# Editing a nanobody against a stress-response A/B barrel protein

The target is a stress-response A/B barrel domain-containing protein from leotiomyceta.

Target sequence: MSTKPIRRVTLFKIPTEEGQEQLLAKYRTLPQEALKDGAPYLLDIQAGKAFPDQRAQDFTLAVSTVFKNKEDMLFYDTECTGHAGIKKVAMAVHEGVMIVYFESIFD

Starting nanobody, numbered sequentially along the chain: EVQLVESGGGLVQAGGSLRLFCAASGFTIKDALMSWLRQAPGKRREWVALITARGRIDYADSVKDRFTISRDNAKNTVSLQMNSLKPEDTAIYFCARSEYGGFYFLDNEYDYWGQGTQVTVSS

Here is the predicted structure of the unmutated complex.
Amino acid sequence: MSTKPIRRVTLFKIPTEEGQEQLLAKYRTLPQEALKDGAPYLLDIQAGKAFPDQRAQDFTLAVSTVFKNKEDMLFYDTECTGHAGIKKVAMAVHEGVMIVYFESIFD
Amino acid sequence: EVQLVESGGGLVQAGGSLRLFCAASGFTIKDALMSWLRQAPGKRREWVALITARGRIDYADSVKDRFTISRDNAKNTVSLQMNSLKPEDTAIYFCARSEYGGFYFLDNEYDYWGQGTQVTVSS
């Protein structure tokens, strides 16, 4: 039985500075808006603009989230209204999204 | 075998109404995130509305207050009531299931698609 948290990296291709700022503004309030049954449930959240680098393959914004388990990650993706607000902005400004999630070998 | 079958499309004048249905088989519709998406001629497919397993509902801004998504768990169907139709609503409408949820505006989010039903709104 795994008790390790689920770590997730989300990368966005957002070509405009304005779009990057709009999406980051939503992430800035996510720690307070992401609630499950009225309580905060995200173990960690980090977000920022990618530094310019050809190896970034046009990804311009990176997000790291940590969940207690896969159930909380599914809730984040389907039910969380705080995340729903982020996805509406992302839909308007993105040109691609990549998601990878994993259990860290150091946890 | 998972299958999704849309129905209820047709020709309607601007200002009119249509109700679309999506019949699901091979899974229990209340356990999934279900969406309606549409594709107008020459355009990319766009997301229209969703309903989640817990019953959360959301709409694209272009259809908000005109379209209503609903689910009938007993019949294993999802419906889309479309009121105040406009010519720009003309499209093939698809029902789709997302197993993982998440980024509902991405086509690769959905693991099963219906064949689509045509809605044509004349001016």
């Amino acid at each position: 039985m795994s008790t390790k948290p689920i770590r997730r990296v989300t990368l966005f291709k957002i070509p405009t500075e304005e779009g990057q700022e709009q999406l980051l503004a939503k992430y800035r309030t996510l720690p307070q808006e992401a609630l499950k049954d009225g309580a905060p449930y995200l173990l960690d959240i980090q977000a920022g603009k990618a530094f310019p680098d050809q190896r970034a393959q046009d990804f311009t914004l990176a997000v790291s989230t940590v969940f207690k388990n896969k159930e909380d990650m599914l809730f984040y993706d389907t039910e969380c209204t705080g995340h729903a607000g982020i996805k509406k902005v992302a839909m308007a400004v993105h040109e691609g999204v990549m998601i990878v999630y994993f259990e860290s070998i150091f946890d | 075998e998972v299958q999704l079958v849309e129905s209820g499309g047709g020709l309607v004048q601007a200002g009119g109404s249509l109700r679309l249905f999506c019949a699901a088989s091979g899974f229990t519709i209340k356990d999934a995130l279900m969406s309606w998406l549409r594709q107008a001629p020459g355009k990319r497919r766009e997301w229209v509305a969703l309903i989640t397993a817990r019953g959360r509902i959301d709409y694209a801004d272009s259809v908000k207050d005109r379209f209503t998504i609903s689910r009938d768990n007993a019949k294993n169907t999802v419906s889309l009531q479309m009121n105040s139709l406009k010519p720009e609503d003309t499209a093939i409408y698809f029902c789709a299931r997302s197993e993982y949820g998440g980024f509902y505006f991405l086509d690769n989010e959905y693991d099963y698609w219906g064949q689509g039903t045509q809605v044509t709104v004349s001016s």

All structures and binding effects described here come from computation rather than experiment.

## 1. Y104→W

The CDR3 edit Y104→W is predicted to impair binding. Tyrosine rests against target K87 and M91, whereas tryptophan meets target A84, K87 and K88. The backbone of binder Y59 also loses its hydrogen bond to target K88, suggesting that the larger ring disturbs the fit along this helix. The starting design remains the template.

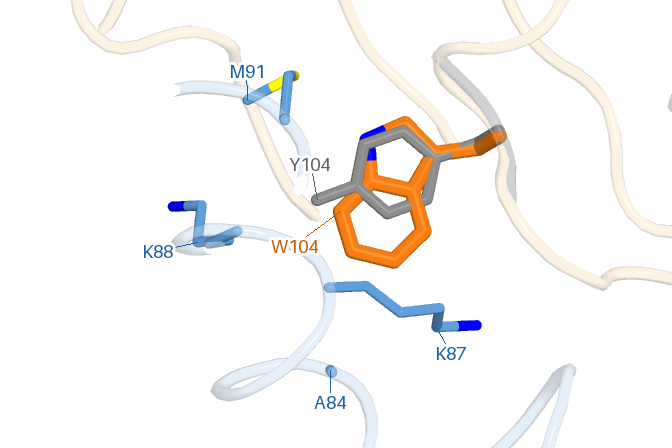
Y104→W beside target A84, K87, K88 and M91, with the old side chain gray, the new one orange and target residues blue. In every panel, a dashed line is a polar contact in that particular model; the text counts only contacts that most of the models share.

## 2. L106→F

With L106→F in CDR3, predicted affinity decreases. Leucine lies against V97 on a target strand, but phenylalanine only grazes target H94, and binder framework residue W47 loses contact with target M91. The rigid ring probably cannot settle where the branched chain does. The template keeps leucine.

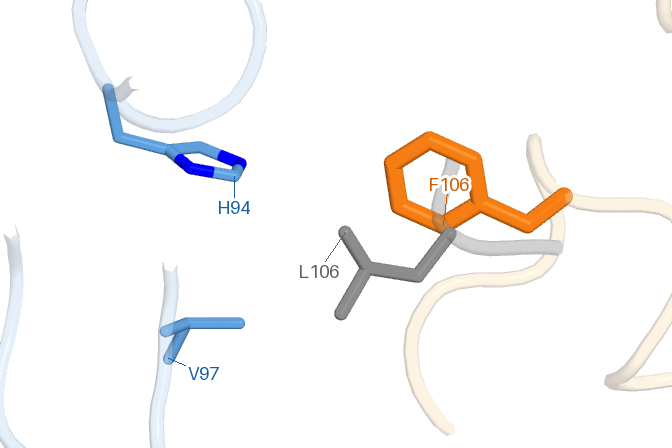
L106→F with target H94 and V97.

## 3. F103→L

The CDR3 variant F103→L is a poorer predicted binder. Phenylalanine contacts target F12, K87, V97 and I99, and leucine retains all but F12. Hydrophobic character alone seems insufficient here, with the ring supplying extra reach and an aromatic partner for target F12. The edit is dropped.

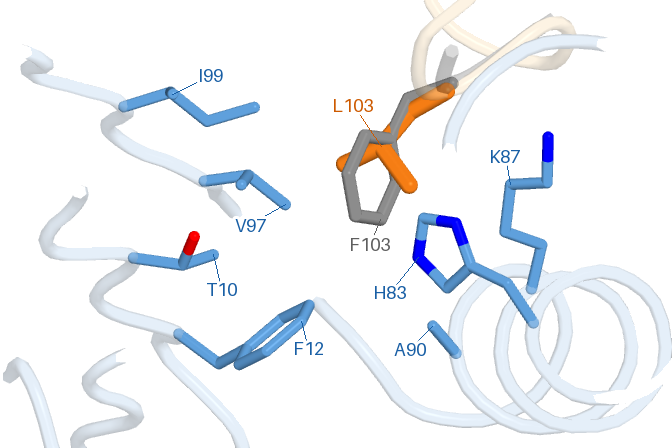
F103→L among target F12, K87, V97 and I99.

## 4. A32→G, E99→D and E109→A

Together, A32→G in CDR1 and E99→D and E109→A in CDR3 are predicted to improve binding. Before and after, binder positions 32 and 109 make no lasting target contact, and position 99 only brushes target L74.

Elsewhere, the backbone of binder A53 gains a hydrogen bond to target E79, while that of binder G102 gains one to target D77 and loses one to K87. The loops may be settling differently, although no single edit can be credited. This variant becomes the template.

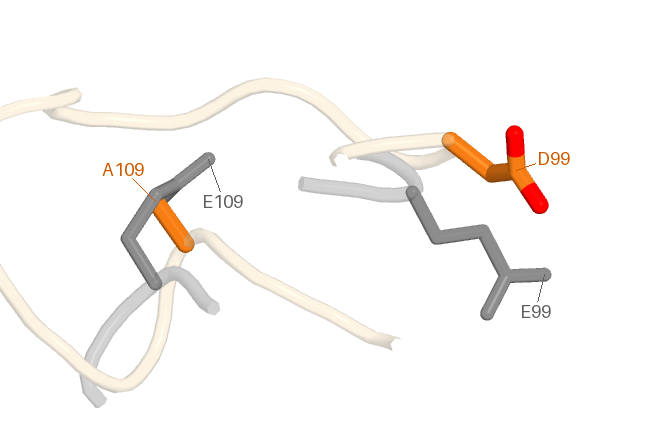
E99→D and E109→A, with no target residue near enough to be drawn.

## 5. D58→E

The CDR2 edit D58→E is predicted to be tolerated, leaving binding about the same. Aspartate forms a salt bridge with target K88, while the longer glutamate merely skims target A84. The backbone hydrogen bond from binder Y59 to target K88 also disappears, so these links may contribute little overall. The template is unchanged.

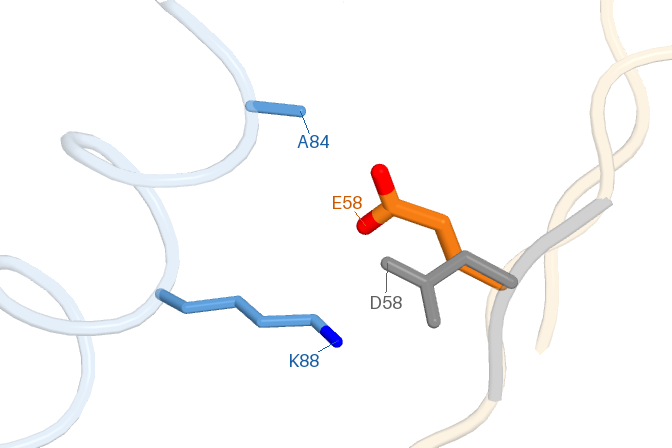
D58→E near target A84 and K88.

## 6. Y100→K, G101→D and Y104→F

Combining Y100→K, G101→D and Y104→F in CDR3 makes predicted affinity decrease sharply. Binder position 100 stays at the fringe of the interface, and phenylalanine preserves the packing on target K87. The new aspartate, however, puts a negative charge near target D77, where glycine made only light contact. Repulsion is plausible, but the variant does not isolate it. None of the edits is kept.

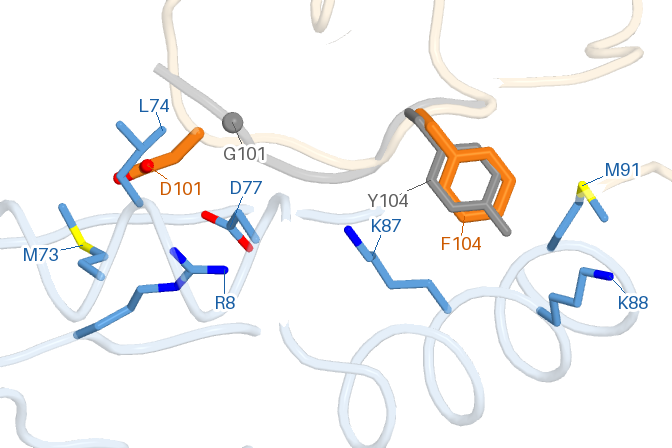
Y104→F and G101→D with target L74, D77, K87 and M91.

## 7. F105→L

The CDR3 edit F105→L is predicted to be severely damaging. Phenylalanine spans target K87, A90, M91 and H94, where a helix runs into a loop, while leucine holds only M91. Binder W47 also parts from target M91, and several hydrogen bonds rearrange. The broad ring appears to anchor this region, and it stays in the template.

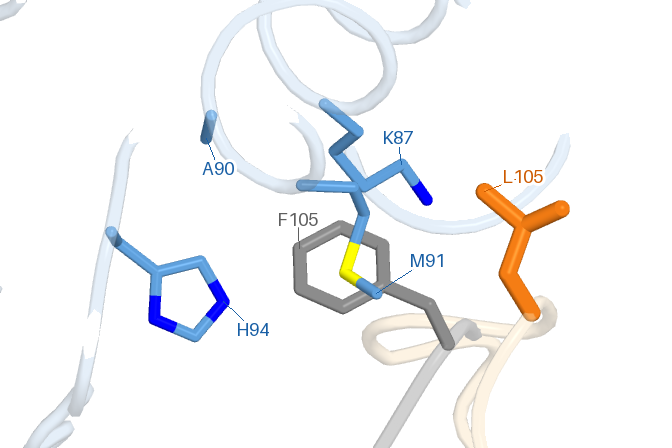
F105→L against target K87, A90, M91 and H94.

## 8. R56→G, D58→N and G102→L

With R56→G and D58→N in CDR2 and G102→L in CDR3, the modelled interface deteriorates greatly. In the template, binder R56 hydrogen-bonds to the backbone of target T78, binder D58 pairs with target K88, and the binder G102 backbone bonds to target D77.

The variant cannot be placed reliably, so its contacts are unknown. Lost polar links or crowding by leucine could each contribute. The template stands.

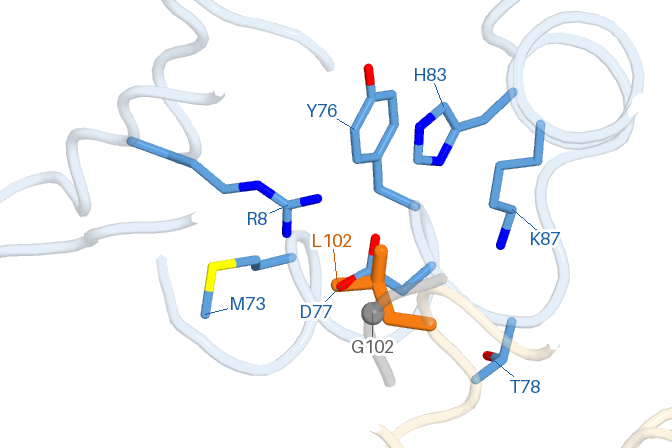
G102→L near target D77, H83 and K87, with the variant laid onto the template's pose.

## 9. T52→K

The CDR2 variant T52→K is a far poorer predicted binder. Threonine both hydrogen-bonds to and nestles against target E79, whereas lysine yields no dependable binding geometry. A positive charge might seem a natural partner for glutamate, but lysine is probably too long for this close approach. Threonine is retained.

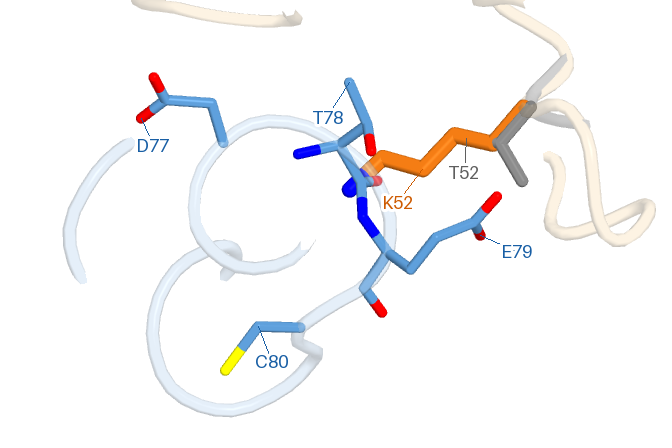
T52→K near target T78 and E79, with the variant superimposed on the template's pose.

## 10. R56→Y

Predicted affinity decreases with R56→Y in CDR2. Tyrosine trades arginine's hydrogen bond to the target T78 backbone for packing against target T81 and A84. Binder D61 gains a salt bridge with target K88, but binder T52 loses its packing on target E79. The gains apparently fail to repay the losses, and the edit is discarded.

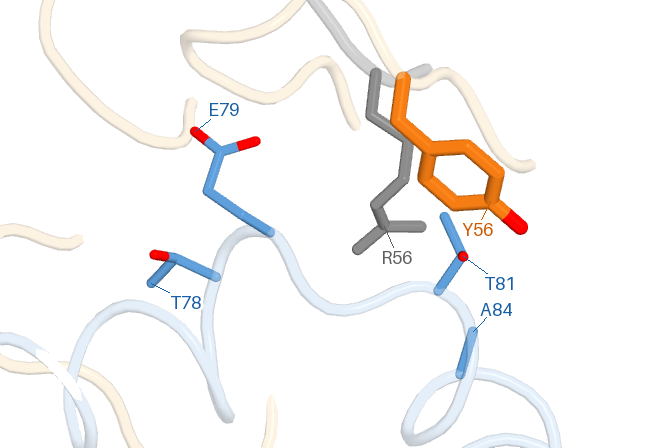
R56→Y with target T78, E79, T81 and A84.

## 11. Y100→R

The CDR3 edit Y100→R is predicted to be advantageous. Tyrosine lightly touches target L74 and D77, and arginine only grazes L74, so direct contacts do not explain the gain. Longer-range attraction to acidic target residues such as D77 is one possibility. The edit joins the template.

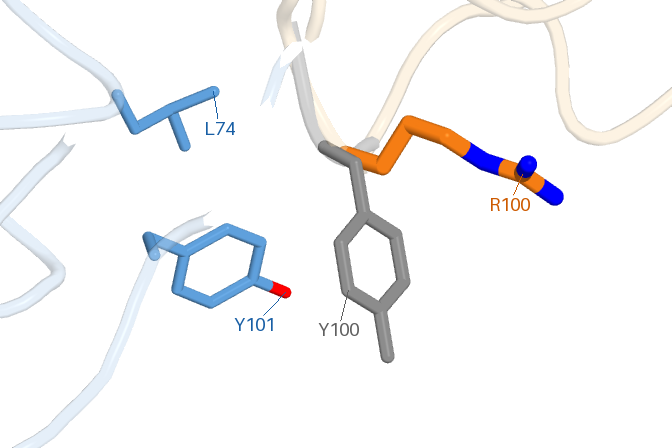
Y100→R with target L74 and Y101.

## 12. F105→L

Repeated on the template carrying R100, F105→L is predicted to impair binding greatly. Packing on target K87, A90, M91 and H94 again shrinks to M91 alone. Binder F103 and L106 now touch target M91, but binder W47 loses it and binder F103 leaves target T10. Neighbouring side chains seem unable to replace the ring, so phenylalanine stays.

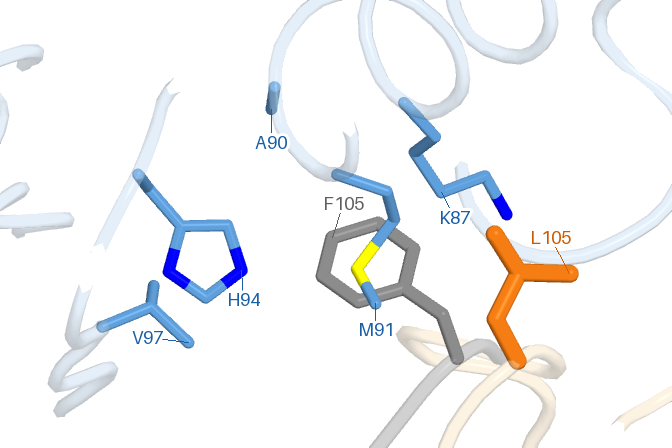
F105→L among target K87, A90, M91, H94 and V97.

## 13. Y104→H

With Y104→H in CDR3, predicted affinity increases. Both rings lie against target K87, and the contacts offer no clear explanation. Given the result with tryptophan, a compact polar ring may suit this lysine-bearing helix better than a bulky one. Histidine is carried forward.

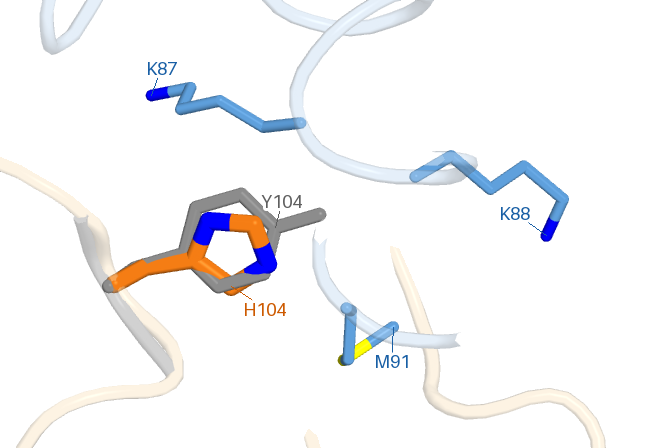
Y104→H beside target K87, K88 and M91.

## 14. L106→Y

The CDR3 variant L106→Y is a much poorer predicted binder. Tyrosine gives up target V97 to lie against M91 and H94, adding a hydrogen bond to the latter. Meanwhile, binder F105 loses target A90 and H94, and binder W47 loses target M91. The new ring apparently competes for surface that its neighbours already use well. Leucine remains in the template.

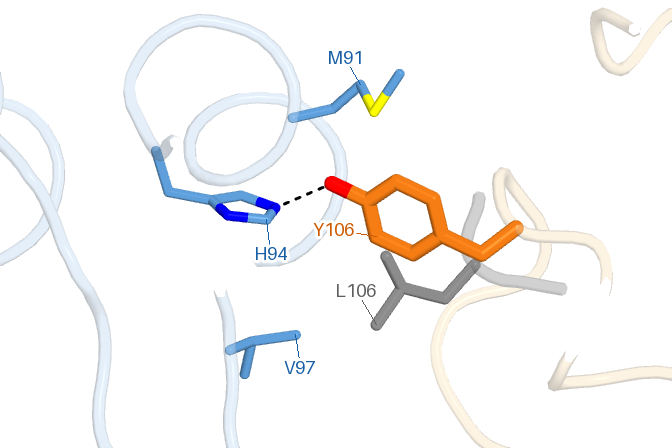
L106→Y with target M91, H94 and V97.

## 15. T52→N

After T52→N in CDR2, the modelled interface deteriorates. Asparagine bonds to the backbone of target T78 instead of engaging E79. Binder R54 gains a salt bridge with target E79, but the backbones of binder A53 and R54 lose their hydrogen bonds to it, and binder R56 releases target T78. Threonine's short hydroxyl-bearing side chain probably organizes this network, and it is kept.

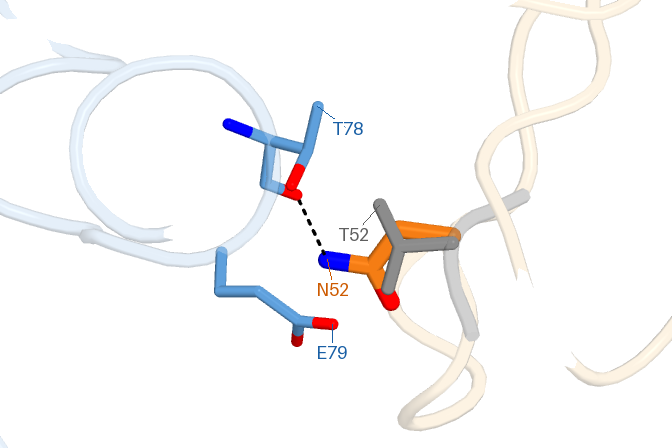
T52→N beside target T78 and E79.

## 16. L33→I, R54→Y and R100→G

The combination of L33→I in CDR1, R54→Y in CDR2 and R100→G in CDR3 is predicted to be highly damaging. Isoleucine preserves contact with target T78. Tyrosine still meets target E79 but lacks arginine's salt bridge to target D37 and packing on F75, and the backbone bonds from binder positions 53 and 54 to target E79 vanish.

Glycine makes only glancing contacts and removes a previously favorable arginine. Either arginine loss could therefore matter, and the template is unchanged.

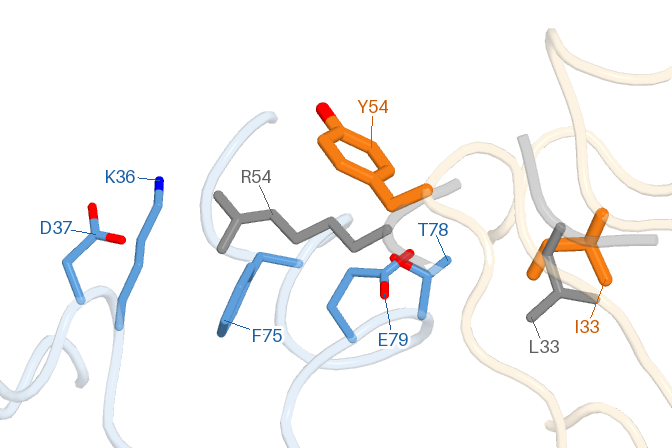
R54→Y and L33→I with target D37, F75, T78 and E79.

## 17. T52→D, G101→S and F103→V

With T52→D in CDR2 and G101→S and F103→V in CDR3, predicted affinity decreases steeply. No trustworthy pose emerges, so only the template's contacts offer clues. Aspartate could repel target E79, serine adds bulk near target L74 and D77, and valine is probably too short to cover target T10, F12, K87, V97 and I99. These effects cannot be separated, and the edits are dropped.

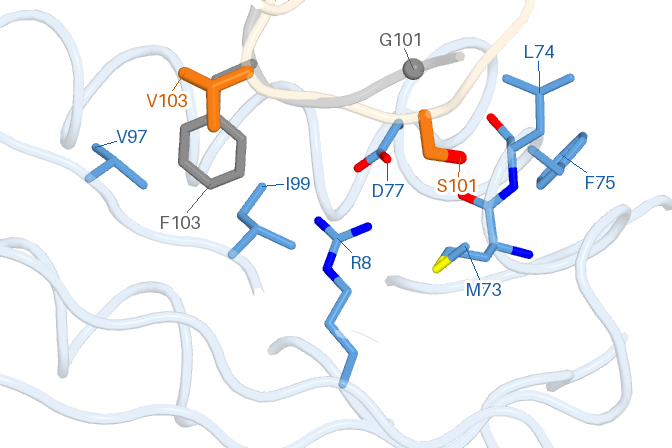
F103→V and G101→S near target L74, D77, V97 and I99, with the variant laid onto the template's pose.

## The final design and what the target wants

The best design is variant 13, a far better predicted binder than the start. It carries A32→G, E99→D, Y100→R, Y104→H and E109→A.

Final sequence: EVQLVESGGGLVQAGGSLRLFCAASGFTIKDGLMSWLRQAPGKRREWVALITARGRIDYADSVKDRFTISRDNAKNTVSLQMNSLKPEDTAIYFCARSDRGGFHFLDNAYDYWGQGTQVTVSS

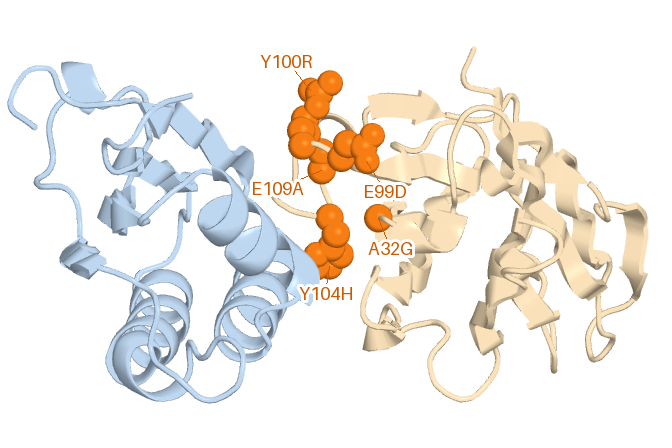
The final complex, with the target pale blue, the binder pale orange and side chains that differ from the start as orange spheres.

The predictions favor a hydrophobic grip from CDR3. Binder F103 reaches target strand residues T10, F12, V97 and I99, and binder F105 covers target K87, A90, M91 and H94. Both positions prefer phenylalanine to leucine, whereas binder position 106 prefers leucine, against target V97, to either ring tried. Alongside them, binder W47 rests on target M91.

They also favor a precise polar network from CDR2: a small hydroxyl-bearing residue at binder position 52 for target E79, and arginines at binder positions 54 and 56 for target D37 and the T78 backbone. The case for R54 rests on its contacts and a combined variant. Pairing with target K88 seems more flexible, passing from binder D58 to D61.

The predicted gains come from around these anchors, including arginine at binder position 100 and histidine at 104. The models argue against shrinking the two phenylalanines, enlarging binder positions 52, 104 or 106 and, less certainly, placing acidic side chains beside target D77 or E79.